Mutating an antibody Fv against a DUF2922 domain-containing protein

Target, a DUF2922 domain-containing protein from Acidobacteriota: MKTFEVQFRYRDRNEVTVESTVKVDASSLPGAVGKAAREFVKGLDRKQRFDMNKNGLEITAKSVATTTSAQAETPSAEAAAR

Starting Fv, numbered sequentially along each chain: VH: QVQLQQSGPELVRPGASVKMSCKASGYTFTKYLMHWVKQRPGQALEWIGMISPEDGSTTLNQKFRGKATLNVDKSSNTAYMQLSSLTSEDSAVYYCARDSYGLDYWGQGTTLTVSS VL: DIQMTQSPASLSASVGETVTITCRASENIDWELTWYQQKQGKSPQLLVYNADKLAEGVPSRFSGSGSGTQFSLKINSLQPEDFGGYFCQHFDFRSSTFGGGTKLEVK

This is the structural model for those sequences.
């Protein structure tokens, strides 16, 4: 299992952006996004969900370092010894 | 205190139209969706539709398209529903209800009787 | 349209008993299931939202459970004020369907 950080953004009005970040453990990025989205949407009231459905939802997700003293990992360029 | 005060009972003839109101108080009218629900005596609740008071966007149950029209007046914090081409099947109690995580406050209901 | 099949249609019980009411959706609705109480001649009142979250002011003897297509409302240790009607509802911004209702009567 890996830890992922998933950020959700949408406009609740023309001028205002609502933003939330959810951390989840999952075996894959698609699984993490699905798990986090369920949690995020359940926290919204129905007007917020109406606005989200109307205006669209932006999702950004990445894996993050484990809680067991691992240093933060940067995605490697070709210079990293893969 | 959140309150939804609905207009009084209506007795009308078949073929007429009726417009009922739902006046909201005690909260910011544009921050919640408003729903309309029908209940005939001894029957289950039936969803008519919803409206966003912020911009007037509506979604109707397909059964009520051409029957019900939903509107709001933001300046008076009032939602309206018009029912047209009335028949005896339209005799029911009609509720407005505010939507937060569910329909958390309901009006007292407006009784409509359609009688020839 | 999603159909909501609520059971039982009526139920008799005594004060102090525990009862369970169920709703089945005709297709997966995830957690988008709400429960209401309606006493005779009165407007409905919200009990449970998001399948298992108690609404403000609702006693802890009420609980909701389930996801997908099978949902339950449980009332532990019935009180005299708990007798009346109960309805489930699905809503997803396209449409909404209420269950047929359950009448909970004193035995």
């Amino acid at each position: 299992m890996k830890t992922f950080e998933v950020q959700f953004r949408y406009r609740d009005r023309n001028e205002v952006t609502v933003e939330s970040t959810v951390k989840v453990d999952a075996s894959s990025l698609p699984g993490a996004v699905g798990k986090a989205a369920r949690e995020f949407v359940k926290g919204l009231d129905r007007k917020q969900r109406f606005d989200m459905n109307k205006n669209g939802l932006e999702i950004t997700a990445k894996s993050v370092a484990t809680t067991t003293s691992a240093q933060a990992e940067t995605p490697s360029a070709e210079a990293a010894a893969r | 205190q959140v309150q939804l005060q609905q207009s009084g009972p209506e007795l009308v003839r078949p073929g007429a139209s009726v417009k009922m109101s739902c006046k909201a108080s005690g909260y910011t009218f544009t921050k919640y969706l408003m729903h309309w629900v029908k209940q005939r005596p001894g029957q289950a609740l039936e969803w008519i539709g919803m409206i966003s008071p912020e911009d007037g966007s509506t979604t109707l149950n397909q059964k009520f398209r051409g029957k019900a029209t939903l509107n709001v007046d933001k300046s008076s914090n009032t939602a309206y529903m018009q029912l047209s081409s009335l028949t005896s099947e339209d005799s029911a109690v009609y509720y407005c209800a505010r939507d937060s995580y569910g329909l958390d406050y309901w009006g007292q209901g407006t009784t409509l009787t359609v009688s020839s | 349209d999603i159909q909501m099949t609520q059971s039982p249609a009526s139920l008799s019980a005594s004060v102090g008993e525990t009862v369970t009411i169920t709703c089945r959706a005709s297709e997966n609705i995830d957690w988008e299931l709400t429960w209401y109480q309606q006493k005779q001649g009165k407007s409905p009142q919200l009990l449970v939202y998001n399948a298992d979250k108690l609404a403000e002011g609702v006693p802890s003897r009420f609980s909701g459970s389930g996801s997908g297509t099978q949902f339950s409302l449980k009332i532990n240790s019935l009180q005299p004020e708990d007798f009346g009607g109960y309805f489930c509802q699905h809503f997803d911004f396209r449409s909404s369907t209420f269950g047929g209702g359950t009448k909970l009567e004193v035995k």

Every structure and every effect on binding described here comes from computation rather than experiment.

Variant 1. With leucine in place of heavy Tyr101 and threonine in place of light Asp52, predicted target engagement falls far below that of the running best, the starting Fv. Tyr101, in CDR-H3, hydrogen bonds to the backbone of target Gly43 and lies against Leu44 and Asp45, while light Asp52 only grazes target Lys42. The variant has no reliable modelled pose. Losing the ring is the likelier cause, though neither mutation is tested alone.

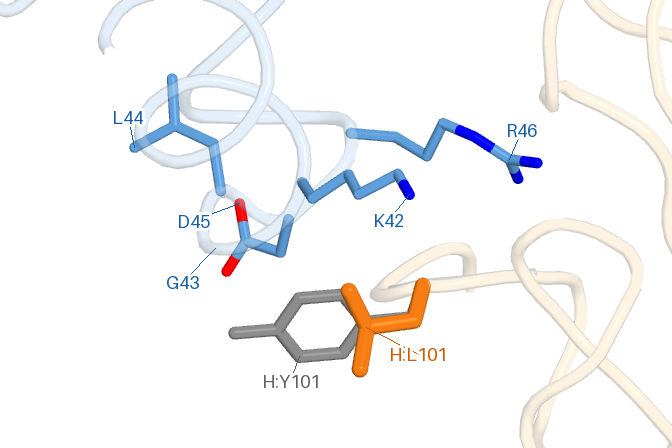
Leucine in place of heavy Tyr101 near target Gly43, Leu44 and Asp45, with the old side chain gray, the new one orange and target residues blue. Dashes in these pictures mark polar contacts in a single prediction; the description keeps to bonds found in a majority of the models.

Variant 2. If aspartate is put in place of heavy Ser52, binding is predicted to be poorer. This CDR-H2 serine rests against target Phe50. The aspartate instead forms salt bridges with target Arg13 and Lys47, and heavy Asp55 also reaches Arg13, but positions 52 and 57 both lose contact with Phe50. The new pairs may not repay the cost of crowding another acid beside heavy Glu54 and Asp55.

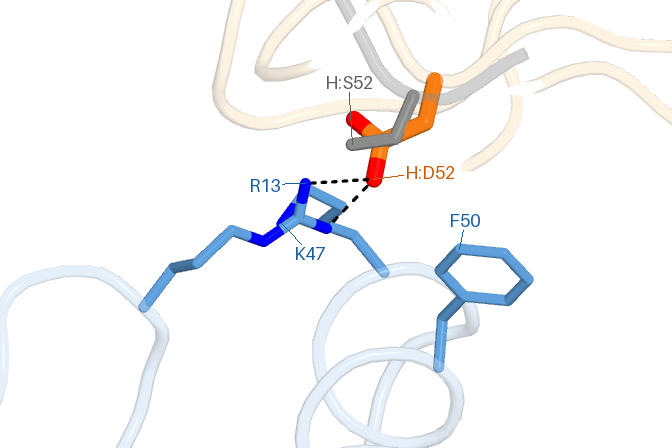
Aspartate in place of heavy Ser52, with target Arg13, Lys47 and Phe50.

Variant 3. With tryptophan in place of heavy Lys31, aspartate in place of heavy Gly102, tyrosine in place of light Trp31 and isoleucine in place of light Glu32, the predicted grip loosens sharply. The two heavy residues hardly meet the target. In CDR-L1, however, Trp31 covers target Arg38, Val41 and Lys42, and Glu32 forms a salt bridge with Arg49 that isoleucine cannot make. No dependable structure emerges to separate the four effects.

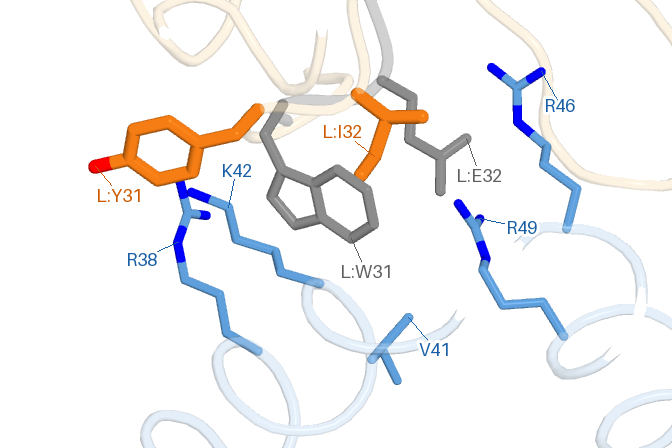
Tyrosine in place of light Trp31 and isoleucine in place of light Glu32, overlaid on the earlier pose near target Arg38, Val41, Lys42 and Arg49.

Variant 4. Asparagine in place of light Thr34 and leucine in place of light Phe91 greatly reduce predicted engagement. Both original residues face target Arg46, the threonine at a glance and the CDR-L3 phenylalanine closely. A flat ring suits arginine's planar, charged tip, so leucine may be a poor substitute, but the new pose is too uncertain to tell.

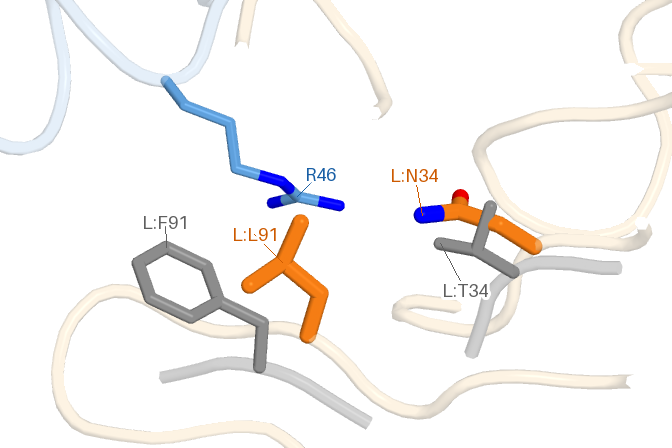
Leucine in place of light Phe91 and asparagine in place of light Thr34, beside target Arg46.

Variant 5. If proline goes in place of heavy Gly102 and phenylalanine in place of light Trp31, binding is expected to be much poorer, with no trustworthy pose. Phenylalanine offers a smaller ring to the target helix at Arg38, Val41 and Lys42. Gly102 only brushes target Arg46, but proline restricts the backbone and could reshape CDR-H3. This pairing cannot show which matters.

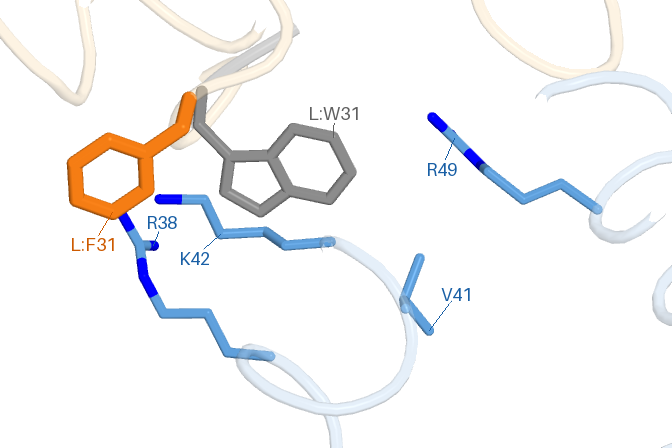
Phenylalanine in place of light Trp31, overlaid on the earlier pose near target Arg38, Val41 and Lys42.

Variant 6. The grip of the variant with arginine in place of heavy Met50 is predicted to loosen drastically. The methionine gives target Phe50 a nonpolar surface at the base of CDR-H2. The arginine variant cannot be placed with confidence, plausibly because it buries a positive charge against an already basic site.

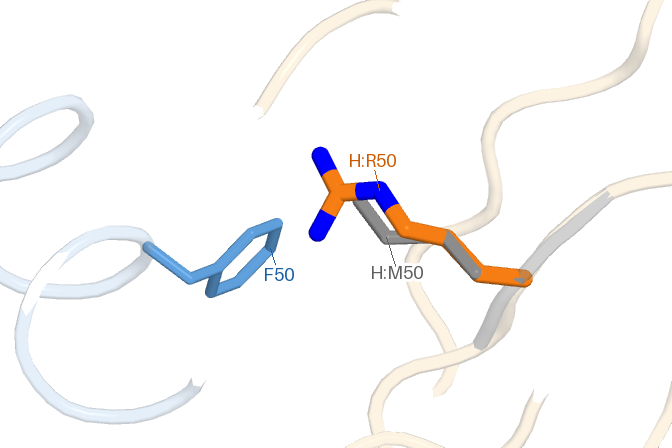
Arginine in place of heavy Met50, overlaid on the earlier pose beside target Phe50.

Variant 7. Four heavy mutations, glutamate in place of Leu33, phenylalanine in place of Asp99, isoleucine in place of Ser100 and tryptophan in place of Tyr101, leave predicted engagement far below the running best. Leu33, in CDR-H1, touches target Arg46, Lys47 and Phe50. Asp99 forms a salt bridge with Arg46, Ser100 bonds to it backbone to backbone, and Tyr101 lies along the preceding target loop. Removing that charge pair while adding so much bulk probably spoils the fit, though no reliable pose confirms it.

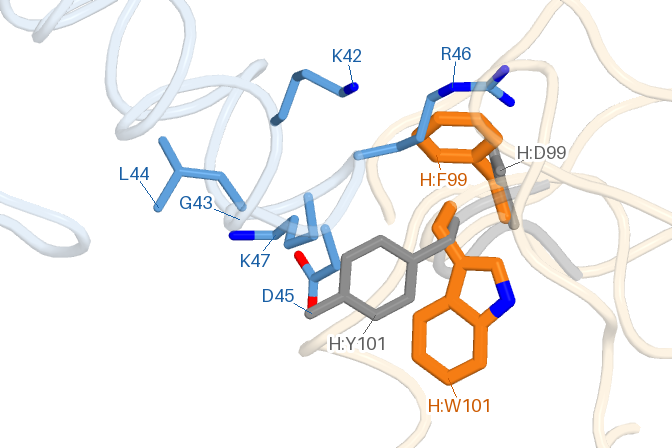
Tryptophan in place of heavy Tyr101 and phenylalanine in place of heavy Asp99, overlaid on the earlier pose near target Lys42 through Lys47.

Variant 8. With glycine in place of heavy Asp99 and threonine in place of heavy Gly102, predicted binding is much poorer and the pose uncertain. Glycine can neither pair with target Arg46 nor press against it, and threonine adds a branch where there was no side chain. Both positions have now featured in repeated setbacks, though never singly.

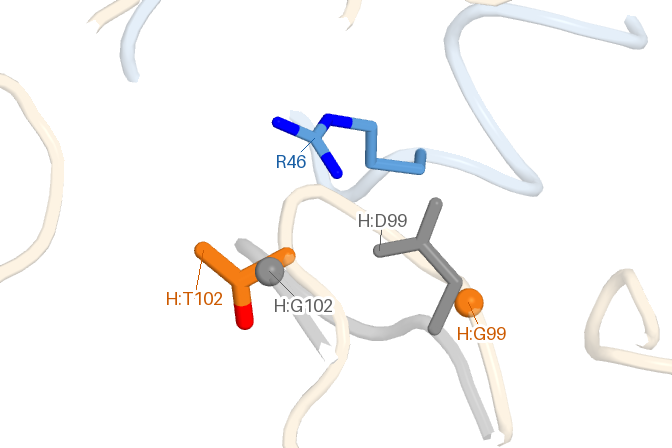
Glycine in place of heavy Asp99 and threonine in place of heavy Gly102, overlaid on the earlier pose beside target Arg46.

Variant 9. Given arginine in place of heavy Lys31 and lysine in place of light Asn50, the modelled grip loosens greatly. The heavy mutation keeps the charge at a position that scarcely reaches target Lys47. Asn50, in CDR-L2, sits against target Lys42 and hydrogen bonds to its backbone. Setting lysine against lysine could be repulsive, although there is no credible pose to inspect.

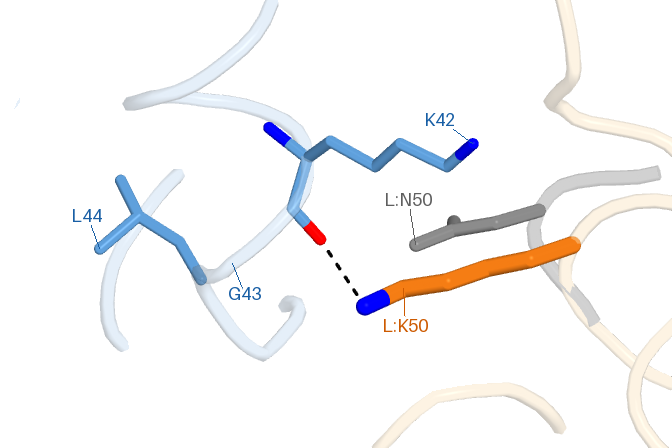
Lysine in place of light Asn50, with target Lys42, Gly43 and Leu44.

Variant 10. Methionine in place of heavy Leu33 sharply reduces predicted engagement and yields no convincing pose. Both side chains are nonpolar, so greasiness alone seems insufficient here. Leucine's compact, branched shape may fit among target Arg46, Lys47 and Phe50 in a way that a longer, flexible chain does not.

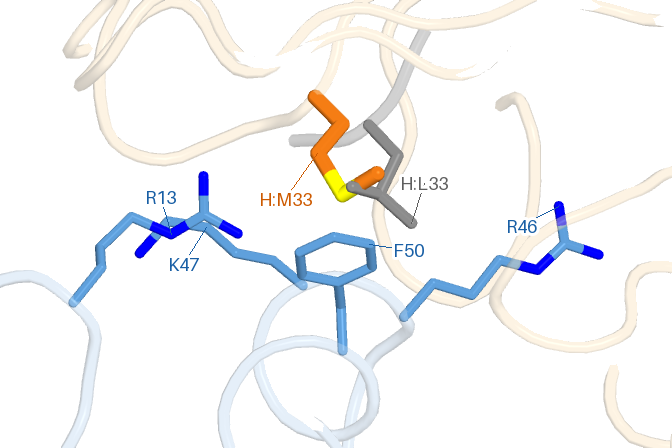
Methionine in place of heavy Leu33, with target Arg46, Lys47 and Phe50.

Variant 11. If tyrosine is put in place of both heavy Lys31 and light Phe93, binding is predicted to be far poorer. Lys31 is peripheral, whereas Phe93, in CDR-L3, nestles against target Arg46, Arg49 and Phe50. There may be no room for an added hydroxyl, but with the pose unresolved, the heavy mutation could also be responsible.

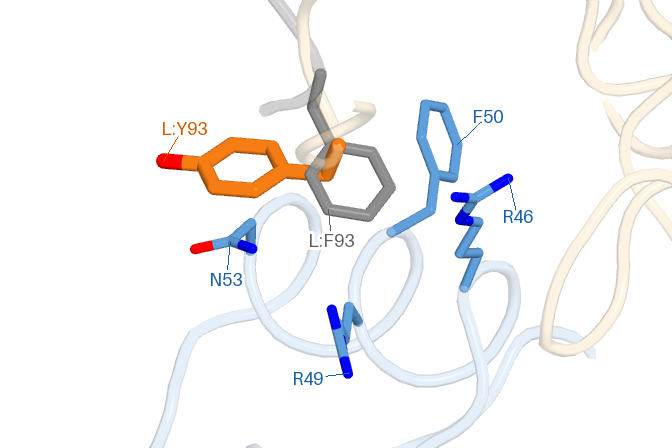
Tyrosine in place of light Phe93, with target Arg46, Arg49, Phe50 and Asn53.

Variant 12. The grip of the variant with glutamine in place of light Phe91 is expected to loosen severely, and its pose is unreliable. This single mutation trades the ring against target Arg46 for a polar amide. Together with variant 4, it suggests that the arginine prefers an aromatic neighbor. The starting Fv remains the running best.

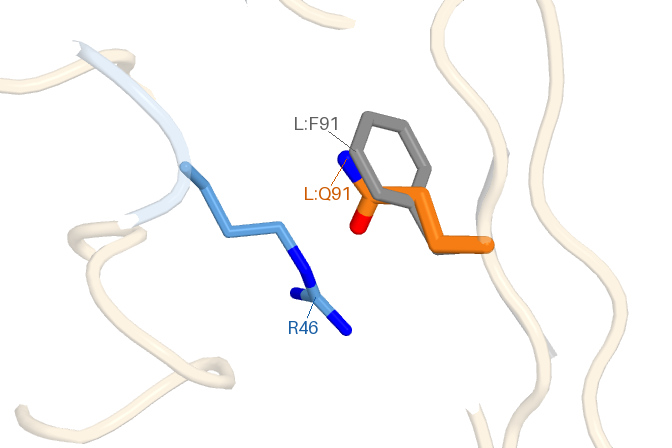
Glutamine in place of light Phe91, overlaid on the earlier pose beside target Arg46.

Variant 13. Methionine in place of light Phe93 improves predicted engagement, and this variant becomes the running best. Methionine meets the same target residues, Arg46, Arg49 and Phe50. Elsewhere, heavy Met50 loses contact with Phe50, and light Trp31 with target Arg38. The contacts do not explain the gain, though a flexible chain might settle here more easily than a rigid ring.

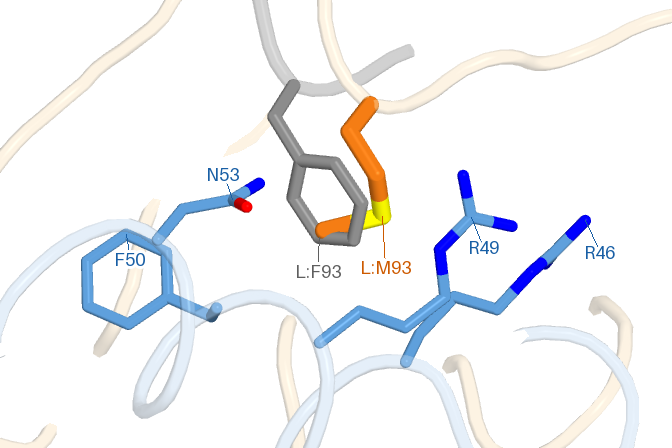
Methionine in place of light Phe93, with target Arg46, Arg49, Phe50 and Asn53.

Variant 14. If aspartate goes in place of heavy Leu33 and leucine in place of light Glu32, predicted binding is much poorer than for the Met93 design. One mutation puts a charge where leucine touches target Arg46 and Phe50, and the other removes the acid paired with target Arg49. No dependable pose results. Even on a basic target, an acid's position appears to matter.

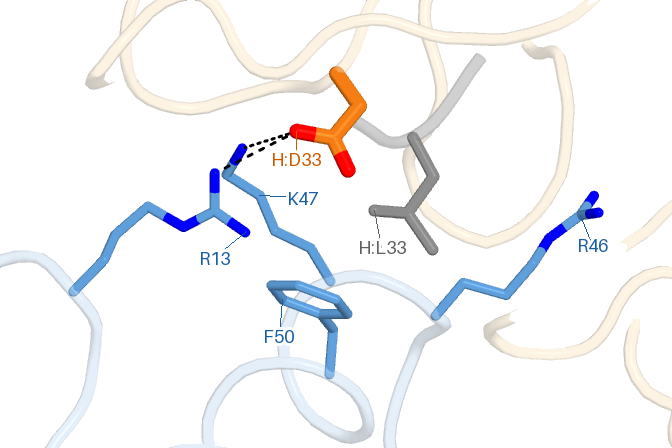
Aspartate in place of heavy Leu33, with target Arg46, Lys47 and Phe50.

Variant 15. With phenylalanine in place of heavy Ser52, heavy Tyr101, light Trp31 and light Asp92, the predicted grip tightens, and all four mutations are carried forward. Heavy Phe52 leans on target Arg13, whereas the serine touched Phe50. Heavy Phe101 gives up the hydrogen bond to target Gly43 but covers Gly43, Leu44 and Asp45 and makes a backbone hydrogen bond to Arg46. Light Phe31 keeps target Val41 and Lys42 and regains Arg38, and light Phe92 reaches target Asn53, where aspartate merely skimmed Arg49.

Nearby, heavy Met50 recovers target Phe50, heavy Glu54 hydrogen bonds to target Asn14, and heavy Asp55 switches from target Lys54 to Arg13. Heavy Leu33 loses Phe50, and light Met93 loses Arg46. No single mutation can take the credit, but the tyrosine hydroxyl seems dispensable, and the tolerance of light Phe31 here casts suspicion on the proline in variant 5.

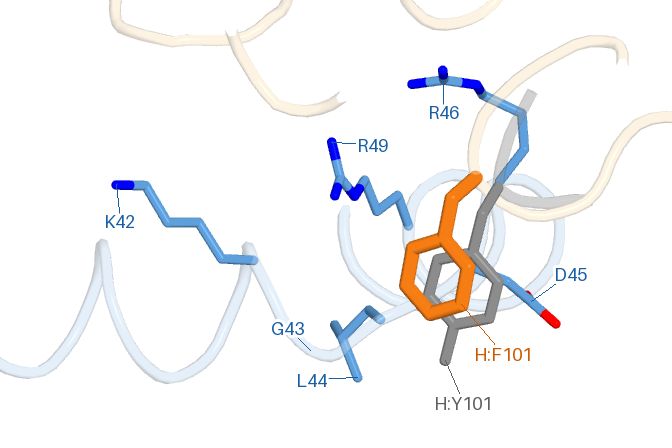
Phenylalanine in place of heavy Tyr101, with target Gly43, Leu44, Asp45 and Arg46.

Variant 16. Leucine in place of both heavy Lys31 and heavy Phe101, serine in place of light Phe91 and aspartate in place of light Phe92 greatly reduce predicted engagement. Lys31 hardly touches the target, but the other mutations strip rings from the target's Gly43 to Asp45 stretch, Arg46 and Asn53. The pose becomes uncertain. The result echoes variants 1 and 12 without isolating a cause.

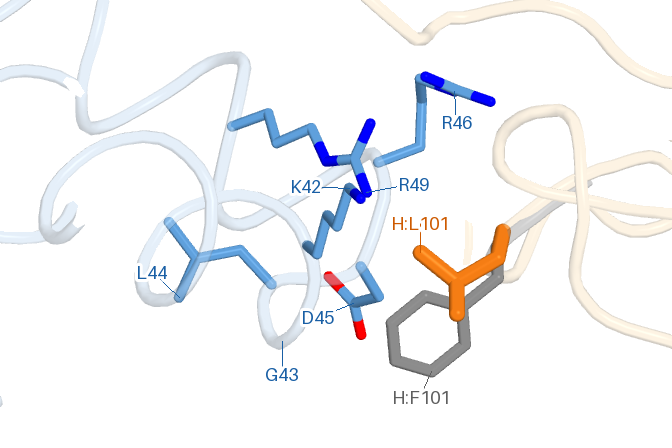
Leucine in place of heavy Phe101, overlaid on the earlier pose near target Gly43 through Arg46.

Variant 17. If glutamate is put in place of heavy Ser57 and valine in place of heavy Thr59, binding is predicted to be better, and both are kept. Ser57 only grazed target Arg13, while the longer glutamate forms salt bridges with Arg13 and Lys54. Thr59 had no steady contact, while valine, similar in shape but nonpolar, meets target Phe50. Light Asp30 also gains a salt bridge with target Arg38. Unlike variant 2, this pair adds an acid while gaining contact with Phe50, which may explain its advantage.

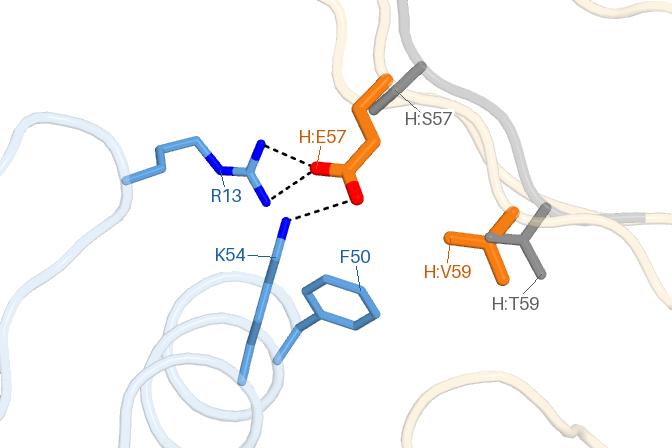
Glutamate in place of heavy Ser57 and valine in place of heavy Val59's predecessor Thr59, with target Arg13, Phe50 and Lys54.

Variant 17 is the overall best, with a confidently modelled interface and predicted binding far better than at the start. It carries heavy Phe52, Glu57, Val59 and Phe101, and light Phe31, Phe92 and Met93.

Final Fv: VH: QVQLQQSGPELVRPGASVKMSCKASGYTFTKYLMHWVKQRPGQALEWIGMIFPEDGETVLNQKFRGKATLNVDKSSNTAYMQLSSLTSEDSAVYYCARDSFGLDYWGQGTTLTVSS VL: DIQMTQSPASLSASVGETVTITCRASENIDFELTWYQQKQGKSPQLLVYNADKLAEGVPSRFSGSGSGTQFSLKINSLQPEDFGGYFCQHFFMRSSTFGGGTKLEVK

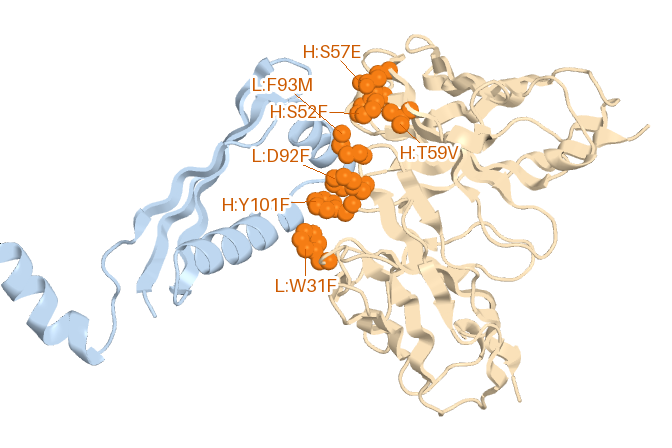
The whole final complex, with the target pale blue, the binder pale orange and side chains that differ from the start as orange spheres.

The predictions favor a binder that encloses target Arg46 with an acid at heavy 99, a backbone hydrogen bond from heavy 100, leucine at heavy 33 and a ring at light 91. Light Thr34 and Gln89 add hydrogen bonds to that arginine in the final model. Target Phe50 suits nonpolar partners: heavy Met50, Phe52 and Val59, and light Met93. Phenylalanines at heavy 101, light 31 and light 92 cover the target's Gly43 to Asp45 stretch, its Arg38 to Lys42 helix and Asn53, respectively. Acids at heavy 54, 55 and 57 and light 30 and 32 answer the surrounding positive charges.

The predictions disfavor arginine at heavy 50, aspartate at heavy 52, methionine at heavy 33 and glutamine at light 91. On evidence from combined mutations only, they also argue against lysine at light 50, acids at heavy 33, losing the acid at heavy 99 or light 32, leucine at heavy 101, and replacing heavy Gly102.